The target is large ribosomal subunit protein bL17 from Acidithiobacillus ferrooxidans.

Target sequence: MRHRKSGKQLNRNSSHRQAMFANMMVSLFHHERIVTTLPKAKELRRFAEPMITLAKEATVAKRRLAFSRLRDRQAVVKLFDDLGPHYLARPGGYLRIVKYGFRAGDNAPLAIVELVDRQTAAAE

Starting antibody Fv, numbered sequentially along each chain: VH: QVQLQESGAELVRPGASVKLSCKASGYTFPIDYMNWVKQRPGQGLEWIGNIDLGTGYTNYNQKFKDKATLTVDKSSNTAYIQLSSPTSEDSAVYYCTRTLLGFQYWGQGTTLTVSA VL: DIQLTQSPALMSASPGEKVTMTCSASSSDINIYWYQQKPRSSPKPWIYLTSRLASGVPARFSGSGSGTSYSLTISSMEAEDAATYYCQQFDFRGSTFGGGTKLELK

Computed backbone of the complex, before any changes:
């Protein structure tokens, strides 16, 4: 009977997925608008909206949890000092997903993911 | 901050191949295309083509398919446009421009003059 | 290939006048982007996704349209609005610009 290698069964897709979505969240919180594929945009919402809800109350424990997820200090600062307070009265639905054509080459469906009610300037 | 720095003005003789550059700096995007746009003096904007900065995949306006070659150096995050066999019709300002919403970020433009 | 026809090619308006320029597309149900360009300057994003104002664009500007017909409107002309405006159809697979509308202060 073949034994699977003990302690070496890596959740490789899960670890790579989590790192990818952490990076996507950092990008979204910094720029407030990103472009990605439509399936990733829908899945990003599932990670990003709970992070904004978390940031509505700025405790040491919650900031530490956010850092463990994001691994980016400035994104955590943005999240707790700006986004959380901004959405305090909003019960959810902080992201808007807009269909945005197709990627060249493979025609993957694309989407814009943006934070609602921000009206912030485009980076210059 | 997203910034695009284009190479300096060029003066070339007809037929002498020329290569213009556009260095992107600042934040990187998950979907990241560099576009090139031509504008002759007193004329409108013409889209030349684009290149995916991550994969190097290119799309060309049919008008420019035999004139322009787009490349990218991923290590320096620099896009290039090479113009083959330039003529006086290629004298123009060449802009690089980068998505997110349409052409959201524009370089300063590079003036190319093709003189007899 | 989508073709965009802007009209008029040239127009003028006095301060306070309402200005409307149009962009007609050869295909329906697209998103139109608008750019403002002043002499010796790069184009500036002005309106994206047909109707959303770019950052820093005054509220007197608006965009609208559907199908094959799109417009940019200035509710009350100001001197700083004199510029050339380009419409654009954008897709990562390709893009097309209209010929431009030059708006002059009368």
């Amino acid at each position: 009977m073949r034994h699977r290698k003990s302690g070496k069964q890596l959740n490789r897709n899960s670890s790579h997925r989590q790192a990818m979505f952490a990076n996507m969240m950092v990008s979204l919180f910094h720029h407030e608008r990103i472009v990605t594929t439509l399936p990733k945009a829908k899945e990003l919402r599932r990670f990003a909206e709970p992070m904004i809800t978390l940031a509505k109350e700025a405790t040491v424990a919650k900031r530490r949890l956010a850092f463990s997820r994001l691994r980016d200090r400035q994104a955590v600062v943005k999240l707790f000092d700006d986004l959380g307070p901004h959405y305090l009265a909003r019960p959810g639905g902080y992201l808007r997903i807009v269909k945005y054509g197709f990627r060249a080459g493979d025609n993957a469906p694309l989407a814009i993911v943006e934070l609602v009610d921000r009206q912030t300037a485009a980076a210059e | 901050q997203v910034q695009l720095q284009e190479s300096g003005a060029e003066l070339v003789r007809p037929g002498a191949s020329v290569k213009l550059s556009c260095k992107a700096s600042g934040y990187t995007f998950p979907i990241d295309y560099m576009n090139w746009v031509k504008q002759r003096p007193g004329q409108g904007l013409e889209w030349i083509g684009n290149i995916d900065l991550g994969t190097g995949y290119t799309n060309y306006n049919q008008k420019f398919k035999d004139k322009a070659t787009l490349t990218v150096d991923k290590s320096s995050n620099t896009a290039y446009i090479q113009l083959s066999s330039p003529t006086s019709e290629d004298s123009a300002v060449y802009y690089c421009t980068r998505t997110l919403l349409g052409f959201q970020y524009w370089g300063q433009g590079t003036t190319l003059t093709v003189s007899a | 290939d989508i073709q965009l026809t802007q009209s008029p090619a040239l127009m003028s308006a006095s301060p306070g006048e309402k200005v409307t320029m149009t962009c007609s597309a050869s295909s329906s149900d697209i998103n139109i982007y608008w750019y403002q360009q002043k002499p010796r300057s790069s184009p500036k994003p002005w309106i994206y996704l047909t109707s959303r104002l770019a950052s820093g664009v005054p509220a007197r500007f608006s965009g609208s349209g559907s199908g094959t017909s799109y417009s940019l409107t200035i509710s009350s002309m100001e001197a700083e609005d004199a510029a050339t405006y380009y419409c654009q159809q954008f897709d990562f697979r390709g893009s097309t610009f209209g010929g431009g509308t030059k708006l002059e202060l009368k």

Every structure and outcome here is computed, and none is measured.

Problem: How does the starting design respond to VH p.Phe29Tyr + VL p.Ala54Asp?

Solution: The predicted gain is large, and this becomes the incumbent. A previously uncertain placement resolves: VH Tyr29 in CDR-H1 hydrogen-bonds to target His31 and rests against it and Ile34, while VL Asp54 in CDR-L2 forms a salt bridge with target Arg33. Either mutation could be responsible.

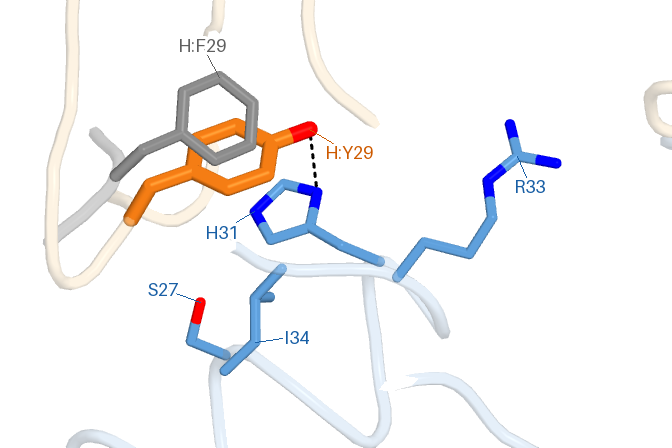
VH p.Phe29Tyr near target His31 and Ile34, with the old side chain gray, the new orange and target residues blue. Each close-up shows one of several predicted models, with close polar atoms joined by dashes; only those that persist from model to model count as bonds in the text.

Problem: What follows from VH p.Tyr29Phe + VL p.Ser51Asn + VL p.Asp54Val?

Solution: Predicted binding is much weaker, with no reliable pose. Phenylalanine lacks the hydroxyl of VH Tyr29, and valine cannot pair with target Arg33. VL Ser51 has no stable contact to lose.

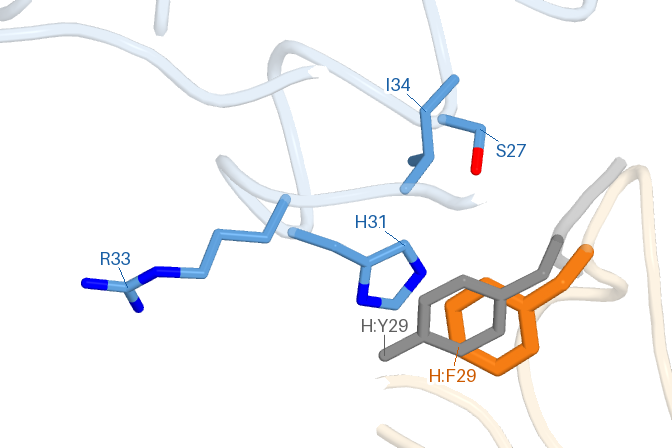
VH p.Tyr29Phe beside target His31 and Ile34.

Problem: What about VH p.Tyr29Trp + VL p.Ser55Gly?

Solution: This ranks worse, and its placement is uncertain. Tryptophan may be too bulky beside target His31 and Ile34, or glycine may loosen CDR-L2, where VL Ser55 only grazes target Arg33 and Thr120.

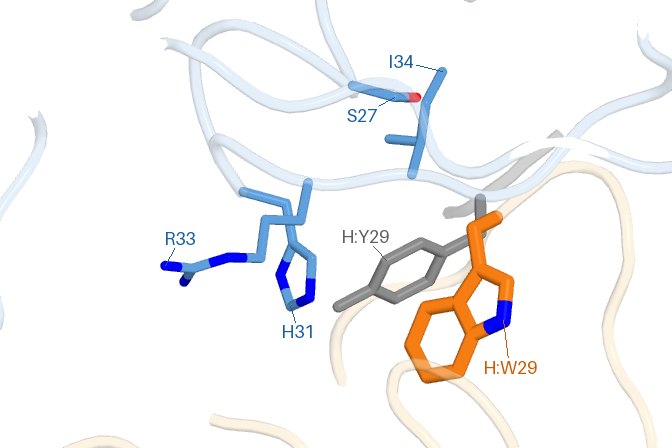
VH p.Tyr29Trp beside target His31 and Ile34.

Problem: How does VH p.Leu53Thr + VH p.Thr99Asp + VH p.Leu101Arg fare?

Solution: It is predicted to be very damaging, leaving no dependable pose. Of the replaced residues, only VH Leu101 in CDR-H3 steadily touches the target, at Arg33, Tyr100 and Ile112. Arginine there plausibly repels target Arg33, though the other mutations may contribute.

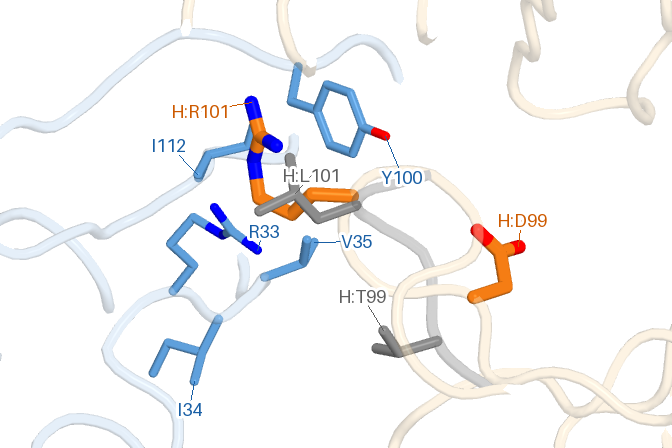
VH p.Leu101Arg + VH p.Thr99Asp near target Arg33, Tyr100 and Ile112.

Problem: What does VH p.Tyr29Phe + VL p.Ser51Asn + VL p.Phe92Gly do?

Solution: It is predicted to stabilize the complex and becomes the incumbent. VH Phe29 still lies against target His31 and Ile34, so the hydrogen bond looks dispensable. VL Asn51 makes no stable contact. VL Gly92 gives up CDR-L3 packing on target Tyr100 and Leu110, while VH Tyr57 gains target Ala104 and VH Gln104 gains target Arg33.

The first two mutations also appear in the second trial, which suggests that losing VL Asp54 hurts there.

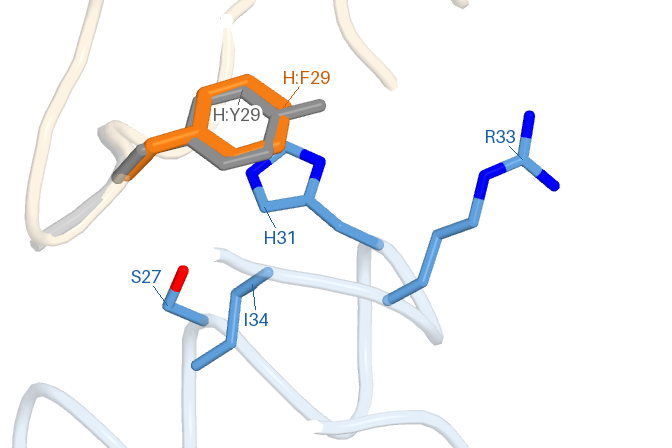
VH p.Tyr29Phe with target Ser27, His31, Arg33 and Ile34.

Problem: What is the effect of VL p.Asn31Leu + VL p.Asn51Ser + VL p.Asp54Ala?

Solution: The predicted loss is large, with no trustworthy pose. In the incumbent, VL Asn31 in CDR-L1 touches target Tyr100. Alanine cannot keep the salt bridge to target Arg33, again implicating VL position 54.

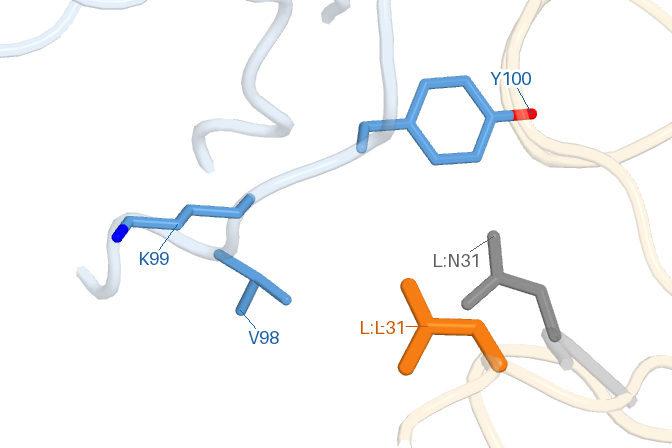
VL p.Asn31Leu near target Val98, Lys99 and Tyr100.

Problem: How does VH p.Leu101Ala + VL p.Asn31Leu + VL p.Ser95Thr compare?

Solution: It ranks better and is carried forward. VH Ala101 lets go of target Tyr100, keeps Arg33 and Ile112, and adds a backbone hydrogen bond to Arg33. VL Leu31 maintains contact with target Tyr100, and VL Tyr33 and Phe90 now pack there too. VL position 95 stays out of contact. The smaller alanine may let the aromatic rings close in, but its effect is not isolated.

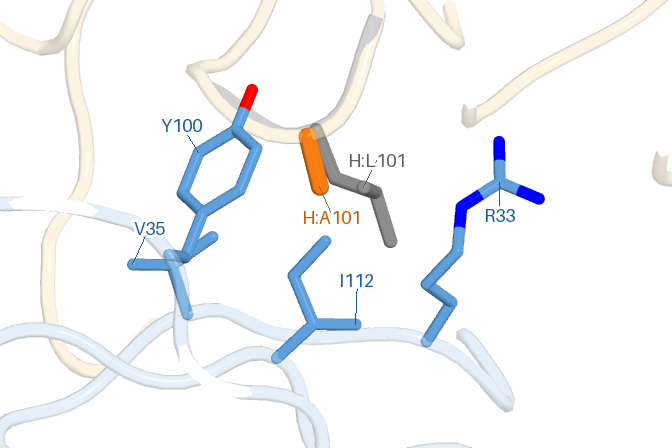
VH p.Leu101Ala among target Arg33, Val35, Tyr100 and Ile112.

Problem: What happens with VH p.Phe29Asn + VH p.Asn59Ile + VH p.Tyr105Asp?

Solution: These are predicted to destabilize the complex greatly, and no clear pose emerges. Two rings serving target His31 disappear: VH Phe29, which packs against it, and VH Tyr105, which hydrogen-bonds to it. Short polar replacements probably cannot fill that space. VH Asn59 merely brushes target Ala104.

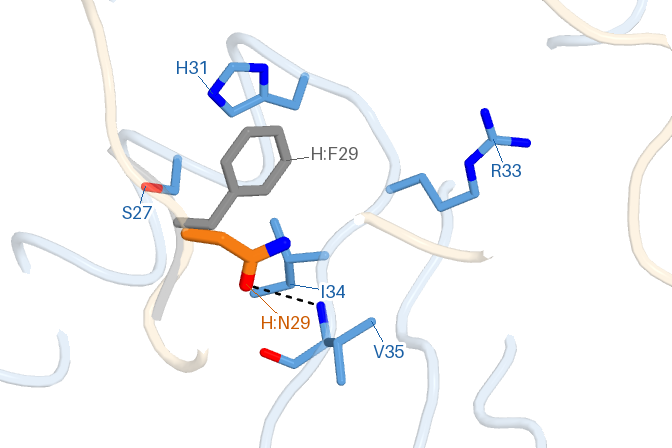
VH p.Phe29Asn near target His31 and Ile34.

Problem: Where does VL p.Tyr33Asp + VL p.Arg52Trp stand?

Solution: It ranks far worse. VL Asp33 hardly reaches target Tyr100, losing the tyrosine's packing and hydrogen bond. VL Trp52 touches target Arg96 and Gln119 and removes a like-charge pairing with Arg96, but forfeits the salt bridge to target Glu114. Backbone hydrogen bonds from VH Thr28 and Ala101 also vanish.

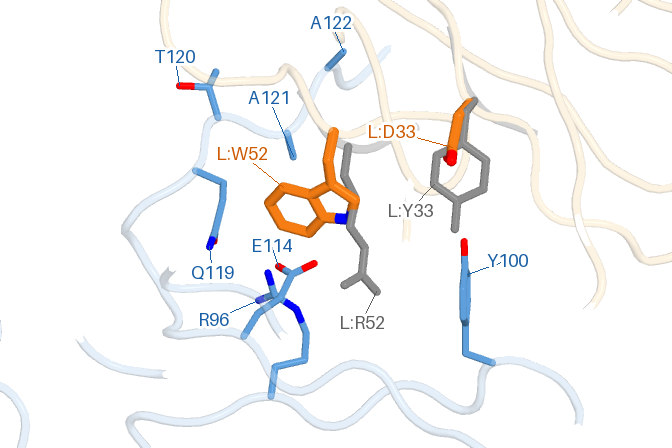
VL p.Arg52Trp + VL p.Tyr33Asp near target Arg96, Tyr100 and Glu114.

Problem: What comes of VH p.Tyr27Arg + VL p.Leu31Ile?

Solution: Predicted binding is weaker. VH Tyr27 in CDR-H1 spans target Val26, His30, His31 and Asp72, hydrogen-bonding to the last three, whereas arginine keeps only His31. The binder shifts, gaining some contacts elsewhere but losing the backbone bonds of VH Thr28. VL Ile31 still meets target Tyr100, so the missing ring is the likelier cause.

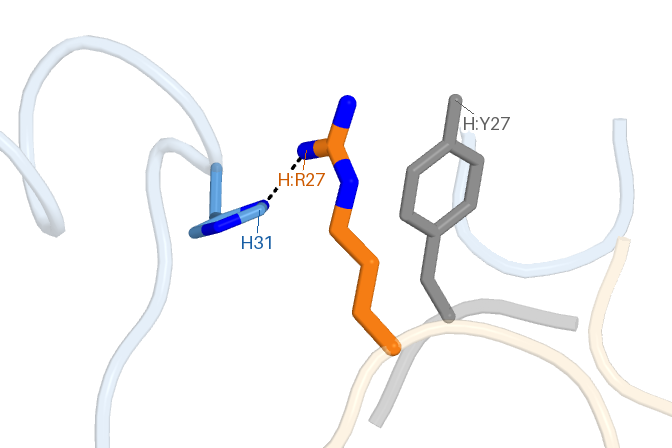
VH p.Tyr27Arg beside target His31.

Problem: How is the complex affected by VL p.Tyr33Leu + VL p.Phe90Ile?

Solution: A large loss is predicted. VL Ile90 still touches target Tyr100, but VL Leu33 loses both the packing and the hydrogen bond. The pose moves, and VH Tyr27 leaves target Val26 and His30. Aliphatic side chains seem poor substitutes for this aromatic pair.

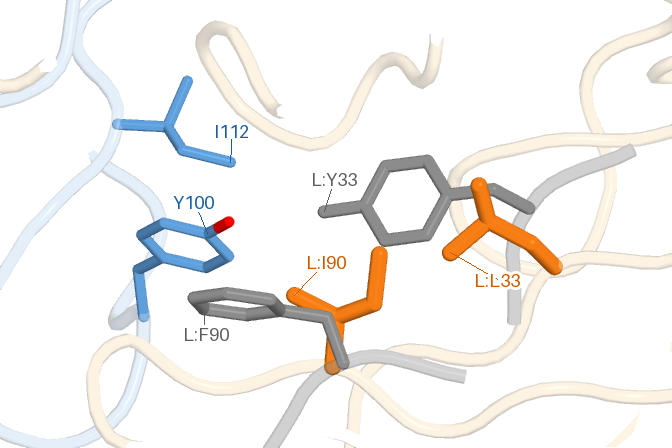
VL p.Tyr33Leu + VL p.Phe90Ile near target Tyr100 and Ile112.

Problem: What results from VH p.Phe29Tyr + VH p.Met34Asp?

Solution: The pair is predicted to be highly damaging. The binder shifts, VH position 29 loses target His31 and Ile34, and VH Tyr27 loses contacts too. Tyrosine fits at position 29 earlier, so suspicion falls on VH Asp34. It makes no target contact, but a charge replacing a typically buried methionine could distort CDR-H1.

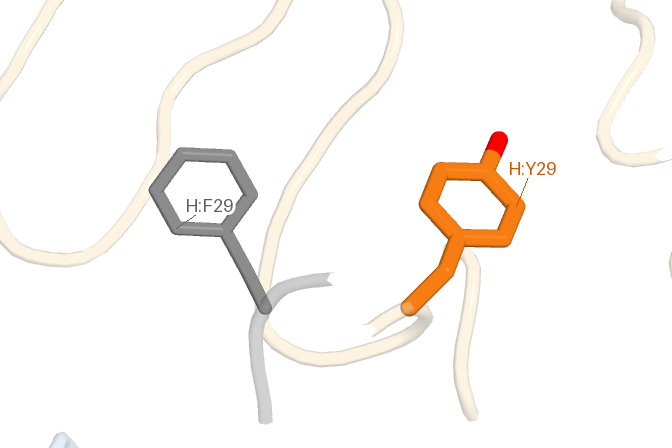
Close-up of VH p.Phe29Tyr.

Problem: How does VH p.Tyr27Ser + VH p.Asn59Ile + VH p.Gln104Glu perform?

Solution: Predicted binding is far weaker. VH Glu104 gains a salt bridge to target Arg33, and VH Ile59 packs against target Ala104. However, VH Ser27 retains only target His31, and VH Thr28, Phe29 and Leu100 each lose a contact. The new interactions apparently cannot make up for the tyrosine.

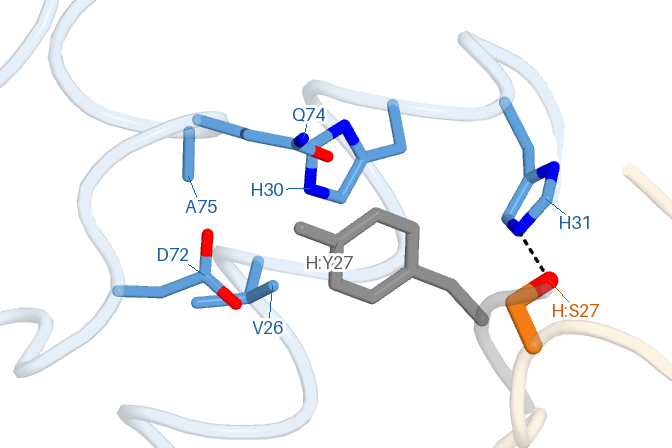
VH p.Tyr27Ser near target Val26, His30, His31 and Asp72.

Problem: What does VH p.Gln104Leu + VL p.Asp54Pro bring?

Solution: It ranks much worse, without a reliable pose. Both original residues engage target Arg33, and neither replacement offers it a polar side chain. Proline may also strain CDR-L2.

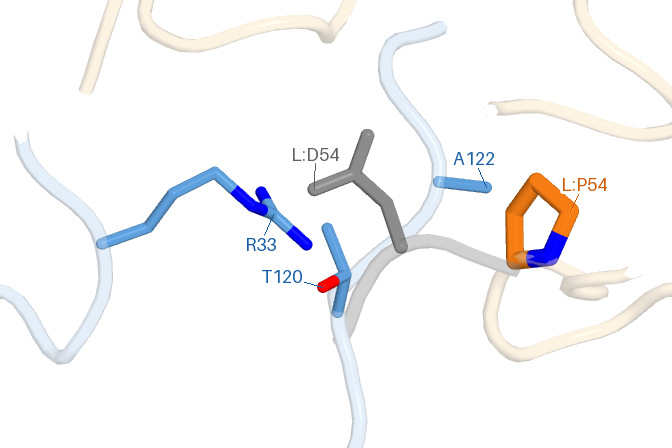
VL p.Asp54Pro near target Arg33, Thr120 and Ala122.

Problem: What is the outcome of VH p.Pro30Arg + VH p.Ile31Val?

Solution: A large predicted loss follows, and placement becomes uncertain. In the incumbent, VH Pro30 rests on target Met24 and Ile34, while VH Ile31 packs against target Val35 and Thr36 and bonds backbone to backbone with Val35. Arginine may suit this greasy patch poorly, and valine offers less surface.

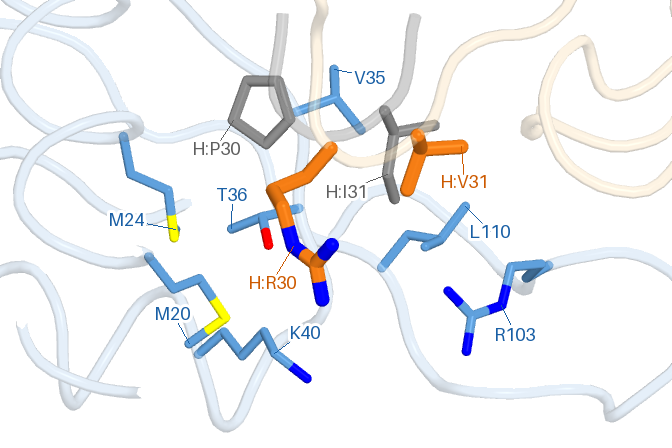
VH p.Ile31Val + VH p.Pro30Arg near target Met24, Val35 and Thr36.

The best design comes from the seventh trial. It ranks far better than the start, with a moderately confident predicted interface, and carries VH p.Leu101Ala + VL p.Asn31Leu + VL p.Ser51Asn + VL p.Ala54Asp + VL p.Phe92Gly + VL p.Ser95Thr.

Final sequence: VH: QVQLQESGAELVRPGASVKLSCKASGYTFPIDYMNWVKQRPGQGLEWIGNIDLGTGYTNYNQKFKDKATLTVDKSSNTAYIQLSSPTSEDSAVYYCTRTLAGFQYWGQGTTLTVSA VL: DIQLTQSPALMSASPGEKVTMTCSASSSDILIYWYQQKPRSSPKPWIYLTNRLDSGVPARFSGSGSGTSYSLTISSMEAEDAATYYCQQFDGRGTTFGGGTKLELK

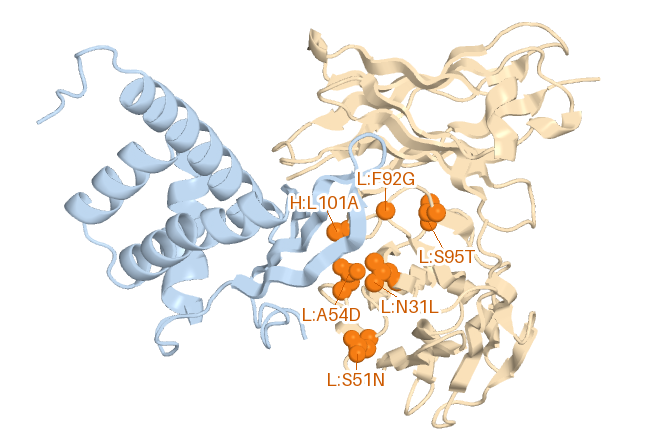
The final complex, with the target pale blue, the binder pale orange and side chains differing from the start as orange spheres.

Although no trial isolates one mutation, the predictions favor three main contact areas. Around the target's His31 helix and Ile34 strand, they favor tyrosine at VH 27 and 105, phenylalanine or tyrosine at VH 29, and nonpolar VH Pro30 and Ile31. At target Arg33, they favor acidic VL Asp54 and small VH Ala101, with VL Arg52 pairing with target Glu114 nearby. At target Tyr100, they favor aromatic VL Tyr33 and Phe90, with room made by VL Gly92.

They disfavor designs that strip those rings, remove the VL 54 carboxylate, or introduce arginine at VH 30 or 101 or aspartate at VH 34.